The target is the immunity protein Imm1 from Oscillospiraceae.

Target sequence: MRIKHFGGTEYANNISEFSEILQKRYGNDVNEFWITNDTQDNPCLVILVNKEMANITYFPDGESLGFQSVGCQTGQTNEYCIFYTNTPEEEIEISRDSIISVNKAFEAAKKFFYKREMPDNIEWAEN

Starting minibinder sequence: MSEEEEEEREERYHKVKALLEVYFWVKENKPQNKDSGFSSEEIRRRLRILLVNFVKRVLELGASVEELEEITDDEEILKVFEKVKKVEEEKQ

Folding the sequences together gives this model.
Amino acid sequence: MRIKHFGGTEYANNISEFSEILQKRYGNDVNEFWITNDTQDNPCLVILVNKEMANITYFPDGESLGFQSVGCQTGQTNEYCIFYTNTPEEEIEISRDSIISVNKAFEAAKKFFYKREMPDNIEWAEN
Amino acid sequence: MSEEEEEEREERYHKVKALLEVYFWVKENKPQNKDSGFSSEEIRRRLRILLVNFVKRVLELGASVEELEEITDDEEILKVFEKVKKVEEEKQ
């Protein structure tokens, strides 16, 4: 499994190595994980992490806009949290309704590590 | 249009413009991570993540396609805006 993140490109051959990589944080307790097969860009799981919050996008192939995690519905519109992409200083606003716990995101990542399929513990919305 | 509606429109306009500047900043500064080689496909995916989430924020602010067209004429942005708008309307 190939993992690209703010610390660089790493490879995990087992779940223990994979789990260690997922704990890495940079900047103000953030990271961005790009998880794929060792040599292929599809399917791809992208996890944004800020402290205890996460957002996941799943790409089945190169043509898709992806599927994004569905979080807790607040009933309020126009709420968001700041995440980081590309570098630990470059901000992206993520809608509150697309945010899940980091624990739930990492369970999804572990399912992806074993099955290379869309994780079934996540409620997904097509983008 | 009332003064309150005009102020909301103006505030929305400035927020949308600010979000768009962030998107274009990242687009123009693609490979920012010095120690990782992102493929062309991965770079496009990052931009799609940014674009989809930008569009979601624009929709949440209540902006119309006409208001977005006042700020940008980028064909890809407008195409993704209409696609995401249709998906969000189907959820409601």

All structures and outcomes described here are computational predictions, and none has been measured experimentally.

## Variant 1

W25Y+N33F has no predicted net effect on binding to Imm1. In binder helix 1, tyrosine gives up the tryptophan's glancing contact with target E90, while in the following loop phenylalanine rests more fully against target N86 than asparagine does. The starting design remains the parent.

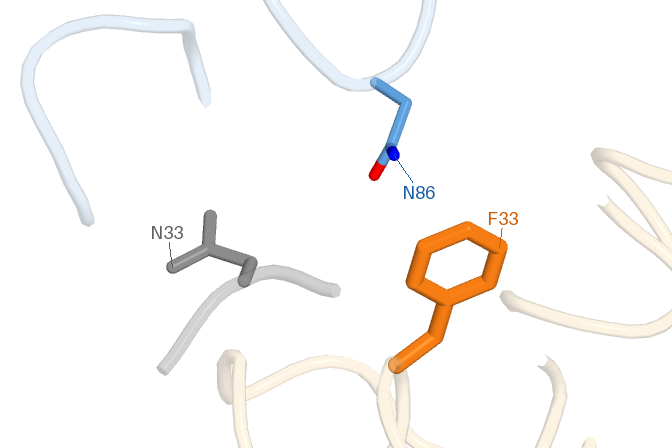
N33F beside target N86, with the old binder laid onto the new pose, the old side chain gray, the new one orange and the target blue. Throughout, dashed lines are the polar contacts of just the one model drawn; the text counts only contacts that most of the models share.

## Variant 2

When K15L+E60Y is introduced into the parent, predicted binding declines sharply. Leucine cannot keep the lysine's salt bridge to target E93. In binder helix 2, tyrosine trades a hydrogen bond to target S95 for contact with target T77 and N78. Either lost polar interaction could contribute, and neither swap is kept.

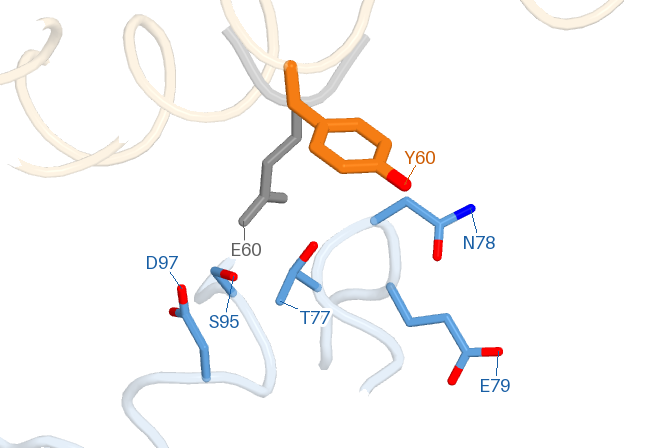
E60Y with target T77, N78, S95 and D97.

## Variant 3

With Q32H+I49F, the modeled complex is stabilized. Binder I49, in helix 2, lies against target W34, V46 and F59; phenylalanine keeps these and also reaches target L48, T57 and I92. Histidine makes no steady contact, so fuller filling of this largely hydrophobic patch is the likelier explanation, although the swaps are not tested separately. This variant becomes the parent.

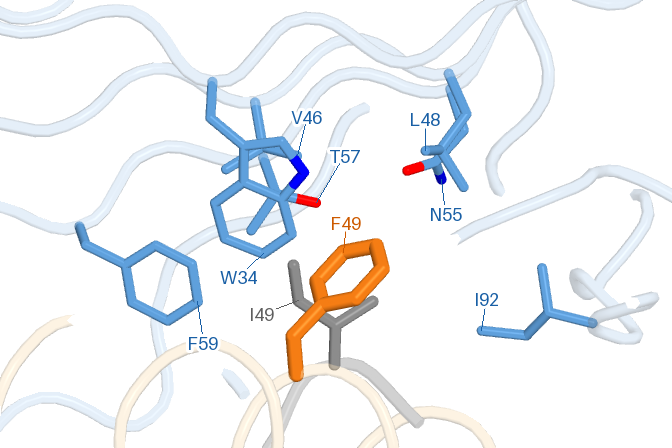
I49F among target W34, V46, L48, T57, F59 and I92.

## Variant 4

Introduced into the parent, E42R+V87R produces a large predicted loss in binding. Binder E42, in helix 2, forms salt bridges with target R2 and K4, and arginine puts a like charge beside them instead. That reversal probably outweighs the salt bridge that R87, in binder helix 4, gains with target E126. The parent stands.

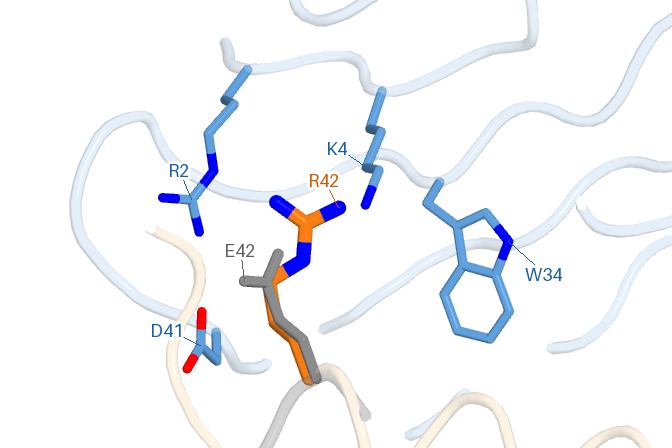
E42R near target R2, K4, W34 and D41.

## Variant 5

The V22Y+L61M variant is predicted to bind better and becomes the parent. Binder V22 has no steady contact, whereas the longer tyrosine reaches from helix 1 to lie against target E90 and hydrogen-bond to it. Binder H32 also gains a backbone hydrogen bond to target N86. Methionine, like leucine, only grazes target N78, which suggests, without proving, that the tyrosine matters more.

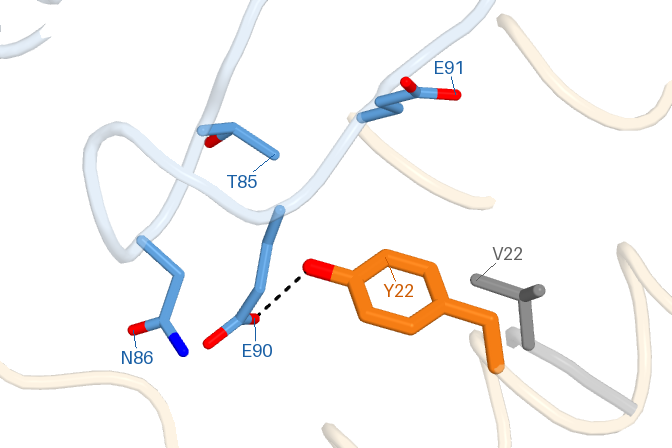
V22Y with target T85, N86, E90 and E91.

## Variant 6

Under F38Y+K56M, predicted binding is essentially unaffected. Either ring at binder loop position 38 rests on target K4. Methionine, in helix 2, loses the lysine's hydrogen bonds to target Q68 and N127 but still touches the latter, which may compensate. The parent is retained.

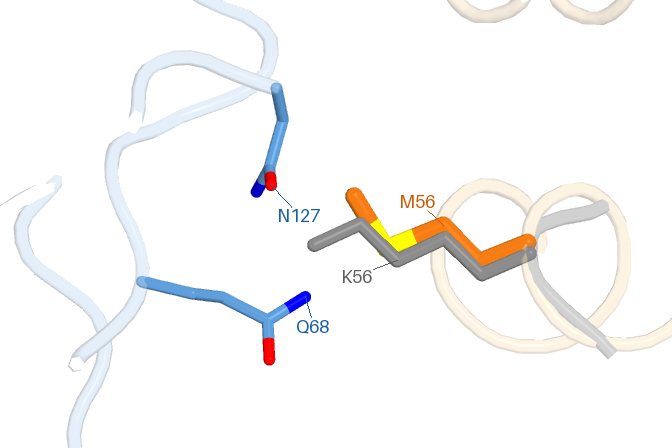
K56M beside target Q68 and N127.

## Variant 7

E41R+V80F is predicted to be unfavorable for binding. Arginine turns a like-charge approach to target D41 into a salt bridge, and phenylalanine makes firmer contact with target L65. However, the glutamate's hydrogen bond to target N42 disappears, as do the binder's loop contacts from H32 to target N86 and from N33 to target G8. Neutral variants also shed these loop contacts, so the decline is not clearly explained. The swaps are discarded.

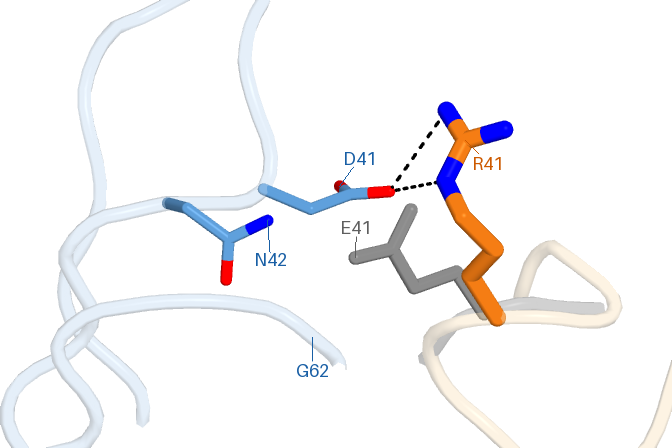
E41R with target D41, N42 and G62.

## Variant 8

When R46K+V52A is introduced into the parent, computed binding falls steeply. Lysine preserves the arginine's salt bridge to target E32 and its contact with target W34, and adds a hydrogen bond to target N86. Further along helix 2, alanine still meets target N127 but loses target L65. That missing hydrophobic contact may matter, though the contacts hardly account for so large a drop. The parent stays.

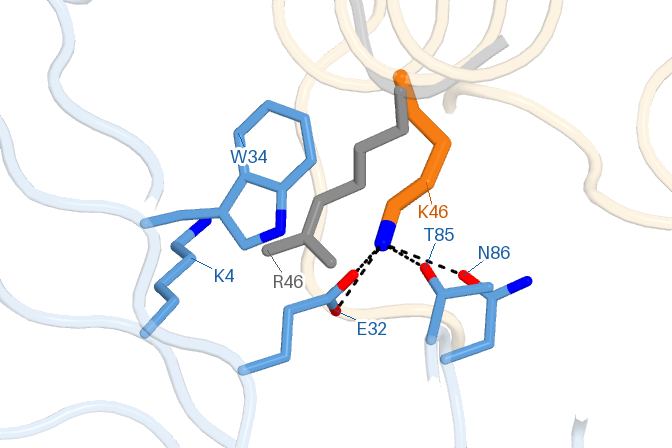
R46K with target E32, W34 and N86.

## Variant 9

With F38Y+K56R, the modeled complex is about as stable as before. Tyrosine again preserves the contact with target K4, while arginine keeps a hydrogen bond to target N127 but not to target Q68. As in variant 6, the bond from binder position 56 to target Q68 appears dispensable. Neither swap is adopted.

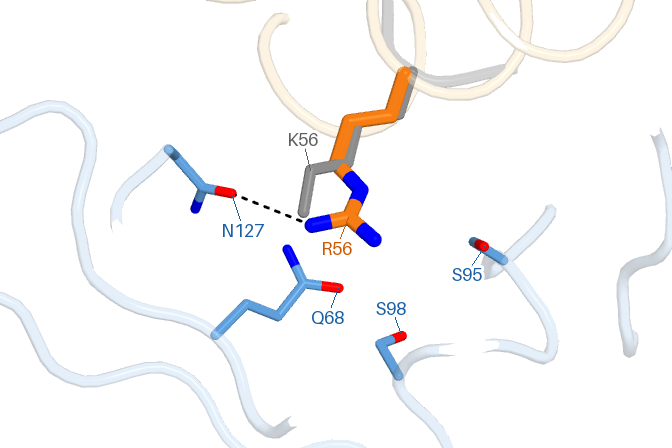
K56R near target Q68, S95, S98 and N127.

## Variant 10

Introduced into the parent, E41L+R46A produces a predicted loss in binding. Leucine sits against target D41 and G62, removing a like charge but also the hydrogen bond to target N42. Alanine still touches target W34 but cannot pair with target E32. Both polar losses are plausible causes, and the parent is unchanged.

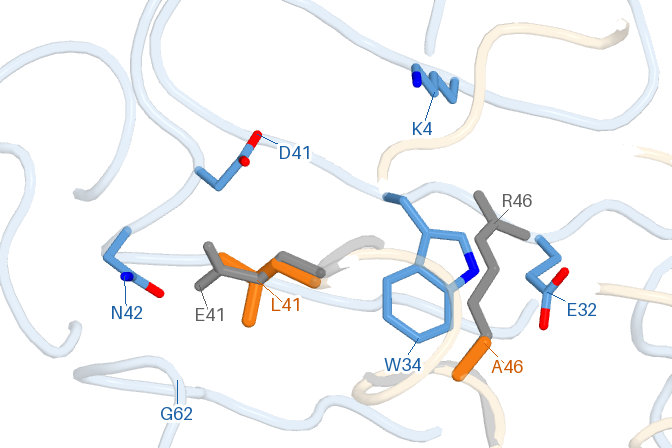
E41L+R46A with target E32, W34, D41, N42 and G62.

## Variant 11

The K15R+E41T variant shows neither gain nor loss in predicted binding. Arginine retains the salt bridge to target E93, though not the hydrogen bond to target Y80. Threonine stays against target D41 without bonding to target N42, so losing that bond is unlikely by itself to explain variants 7 and 10. The parent carries on.

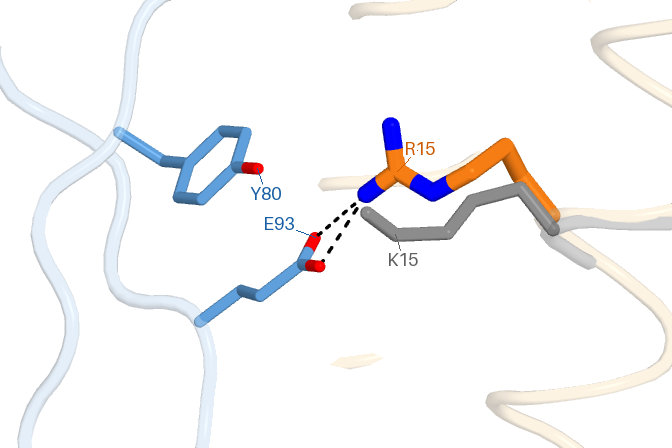
K15R beside target Y80 and E93.

## Variant 12

Under K15M+D35V, binding is expected to be worse. Methionine loses the lysine's links to target E93 and Y80. In the binder loop, valine gives up the aspartate's contact with target G8 and its hydrogen bond to the backbone of target T9. Together with variants 2 and 11, this suggests that binder position 15 benefits from a positive charge, although no variant isolates it. The swaps are dropped.

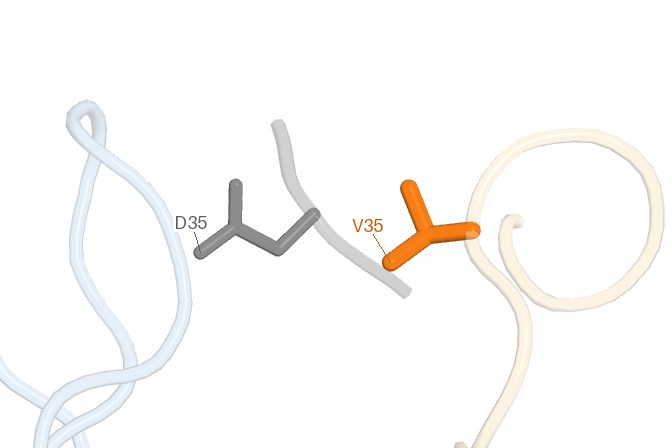
D35V, with the old binder laid onto the new pose and no target residue close enough to draw.

## Variant 13

E42K+R46Q is predicted to be strongly unfavorable. The binder cannot be placed reliably on Imm1, so its new contacts are unknown. The swaps reverse the charge that pairs with target R2 and K4 and neutralize the one that pairs with target E32, which plausibly unseats helix 2. The parent is retained.

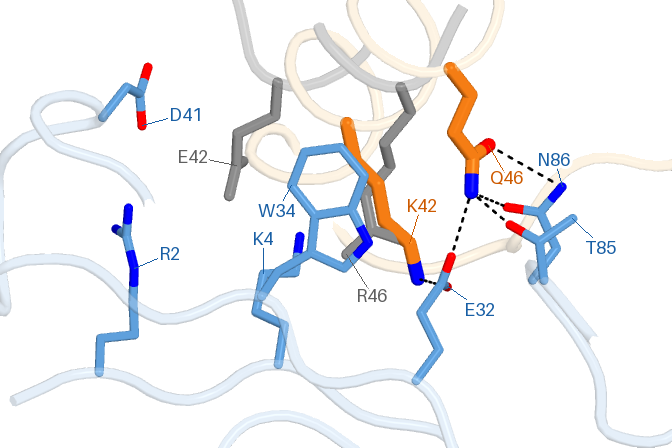
E42K+R46Q with target R2, K4, E32 and W34.

## Variant 14

When V52I+E60K is introduced into the parent, predicted binding holds steady. Isoleucine, unlike the earlier alanine, maintains contact with both target L65 and N127. Lysine replaces a like-charge approach to target D97 with a salt bridge, but hydrogen bonds to target S95 and the backbone of target N78 are lost, perhaps an even exchange. Neither swap is carried forward.

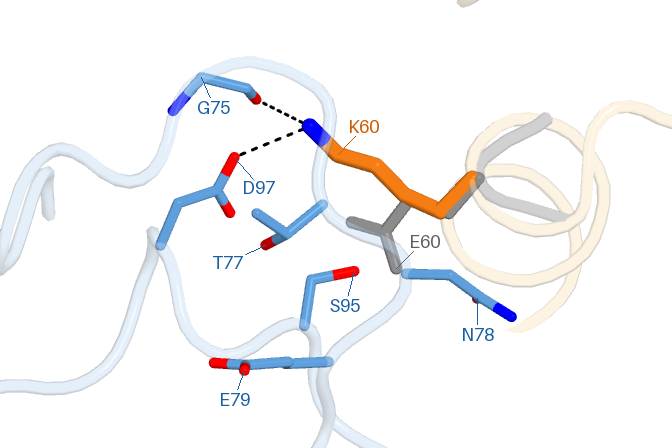
E60K near target N78, S95 and D97.

## Variant 15

With E42D+R46W, the modeled complex is destabilized. The shorter aspartate pairs with target K4 but no longer with target R2. Tryptophan lies against target W34 and N86 and hydrogen-bonds to target T85, but forfeits the salt bridge to target E32. The added contacts apparently fail to replace the lost charge pairs, and the parent stands.

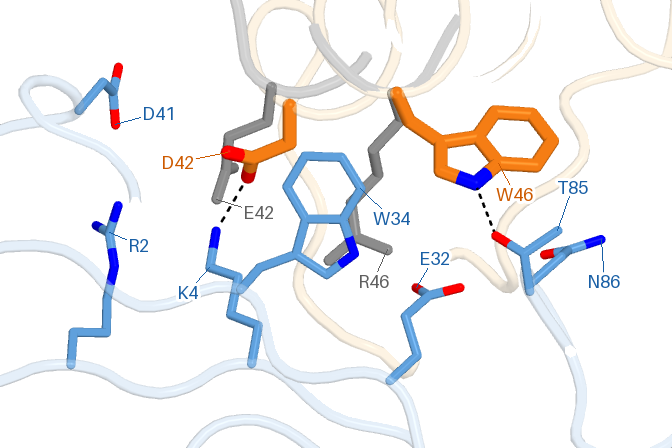
E42D+R46W with target R2, K4, E32, W34, T85 and N86.

## Variant 16

Introduced into the parent, R46A+F49M lowers predicted binding. Alanine again removes the salt bridge to target E32. Methionine keeps only target V46 and F59 from the patch that phenylalanine covers, suggesting that a flexible chain fills it less well than a broad ring. The two effects cannot be separated, and both swaps are discarded.

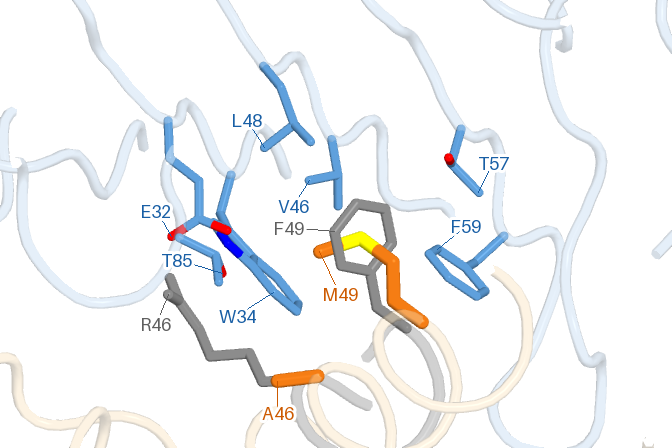
R46A+F49M with target E32, W34, V46, L48, T57 and F59.

## Variant 17

The K34T+V87K variant is predicted to bind about as well as the parent. Threonine loses the loop lysine's contact with target G7. In helix 4, the new lysine lies along target E126 and N127, which valine only brushes, and forms a salt bridge with the glutamate. These changes may cancel or may each be minor. The parent stays.

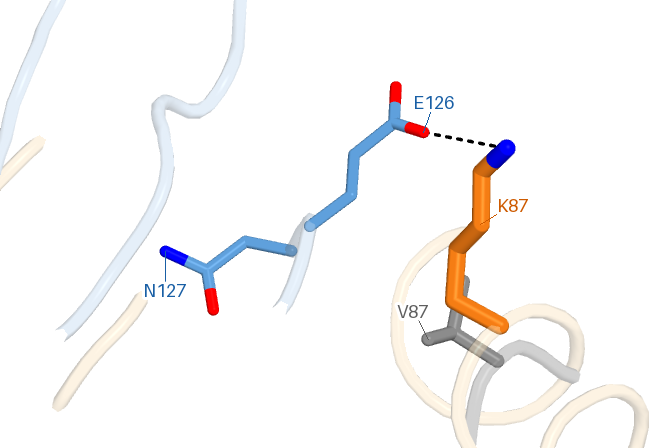
V87K beside target E126 and N127.

## Variant 18

Under L19G+K34R, computed binding is effectively unchanged. Binder L19 only skims target E93, so glycine removes little from the interface, although it generally makes helices less stable. Arginine exchanges contact with target G7 for a hydrogen bond to the backbone of target N86. The swaps are not kept.

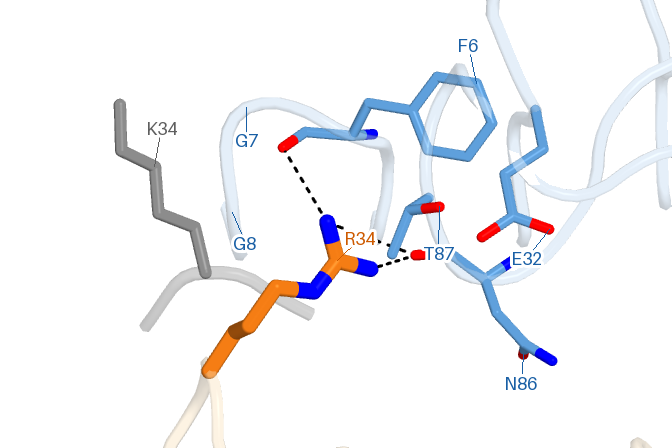
K34R near target G7, G8 and N86.

## The resulting design

The best design is variant 5, which carries V22Y+Q32H+I49F+L61M. It is predicted to bind far better than the starting design, and its interface is modeled with confidence.

Final sequence: MSEEEEEEREERYHKVKALLEYYFWVKENKPHNKDSGFSSEEIRRRLRFLLVNFVKRVLEMGASVEELEEITDDEEILKVFEKVKKVEEEKQ

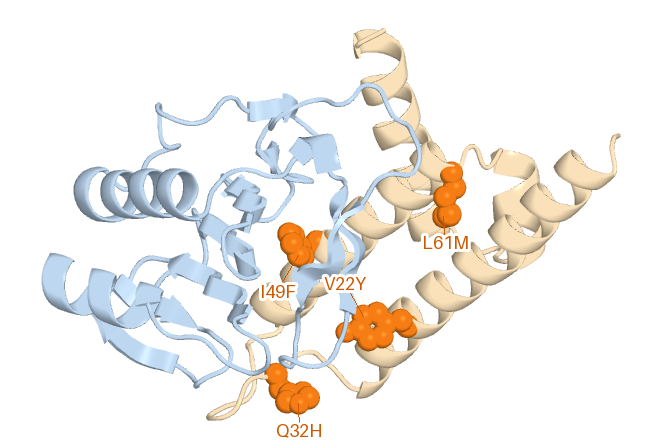
The final complex, with the target pale blue, the binder pale orange and the side chains that differ from the start as orange spheres.

## What Imm1 wants from a binder

The predictions favor an interface carried by binder helix 2, with a broad aromatic side chain at position 49 covering target W34, V46, L48, T57, F59 and I92. Nearby, valine or isoleucine suits binder position 52, against target L65. Binder R45, L50, N53 and R57 also contact the target, but are never varied.

Around this center, the favored designs match the target's charges: glutamate at binder position 42 for target R2 and K4, arginine at 46 for target E32, and lysine or arginine at 15 for target E93. Tyrosine at binder position 22 appears to extend the interface usefully to target E90. Binder positions 34, 38 and 56 tolerate the replacements tried, while new salt bridges to target D41, D97 or E126 come with no net predicted gain.

The predictions argue against a positive charge at binder position 42, a nonpolar residue at 15, less bulk at 49 or 52, and any of the tested replacements for R46. Because every variant combines swaps, these preferences for individual positions remain inferences.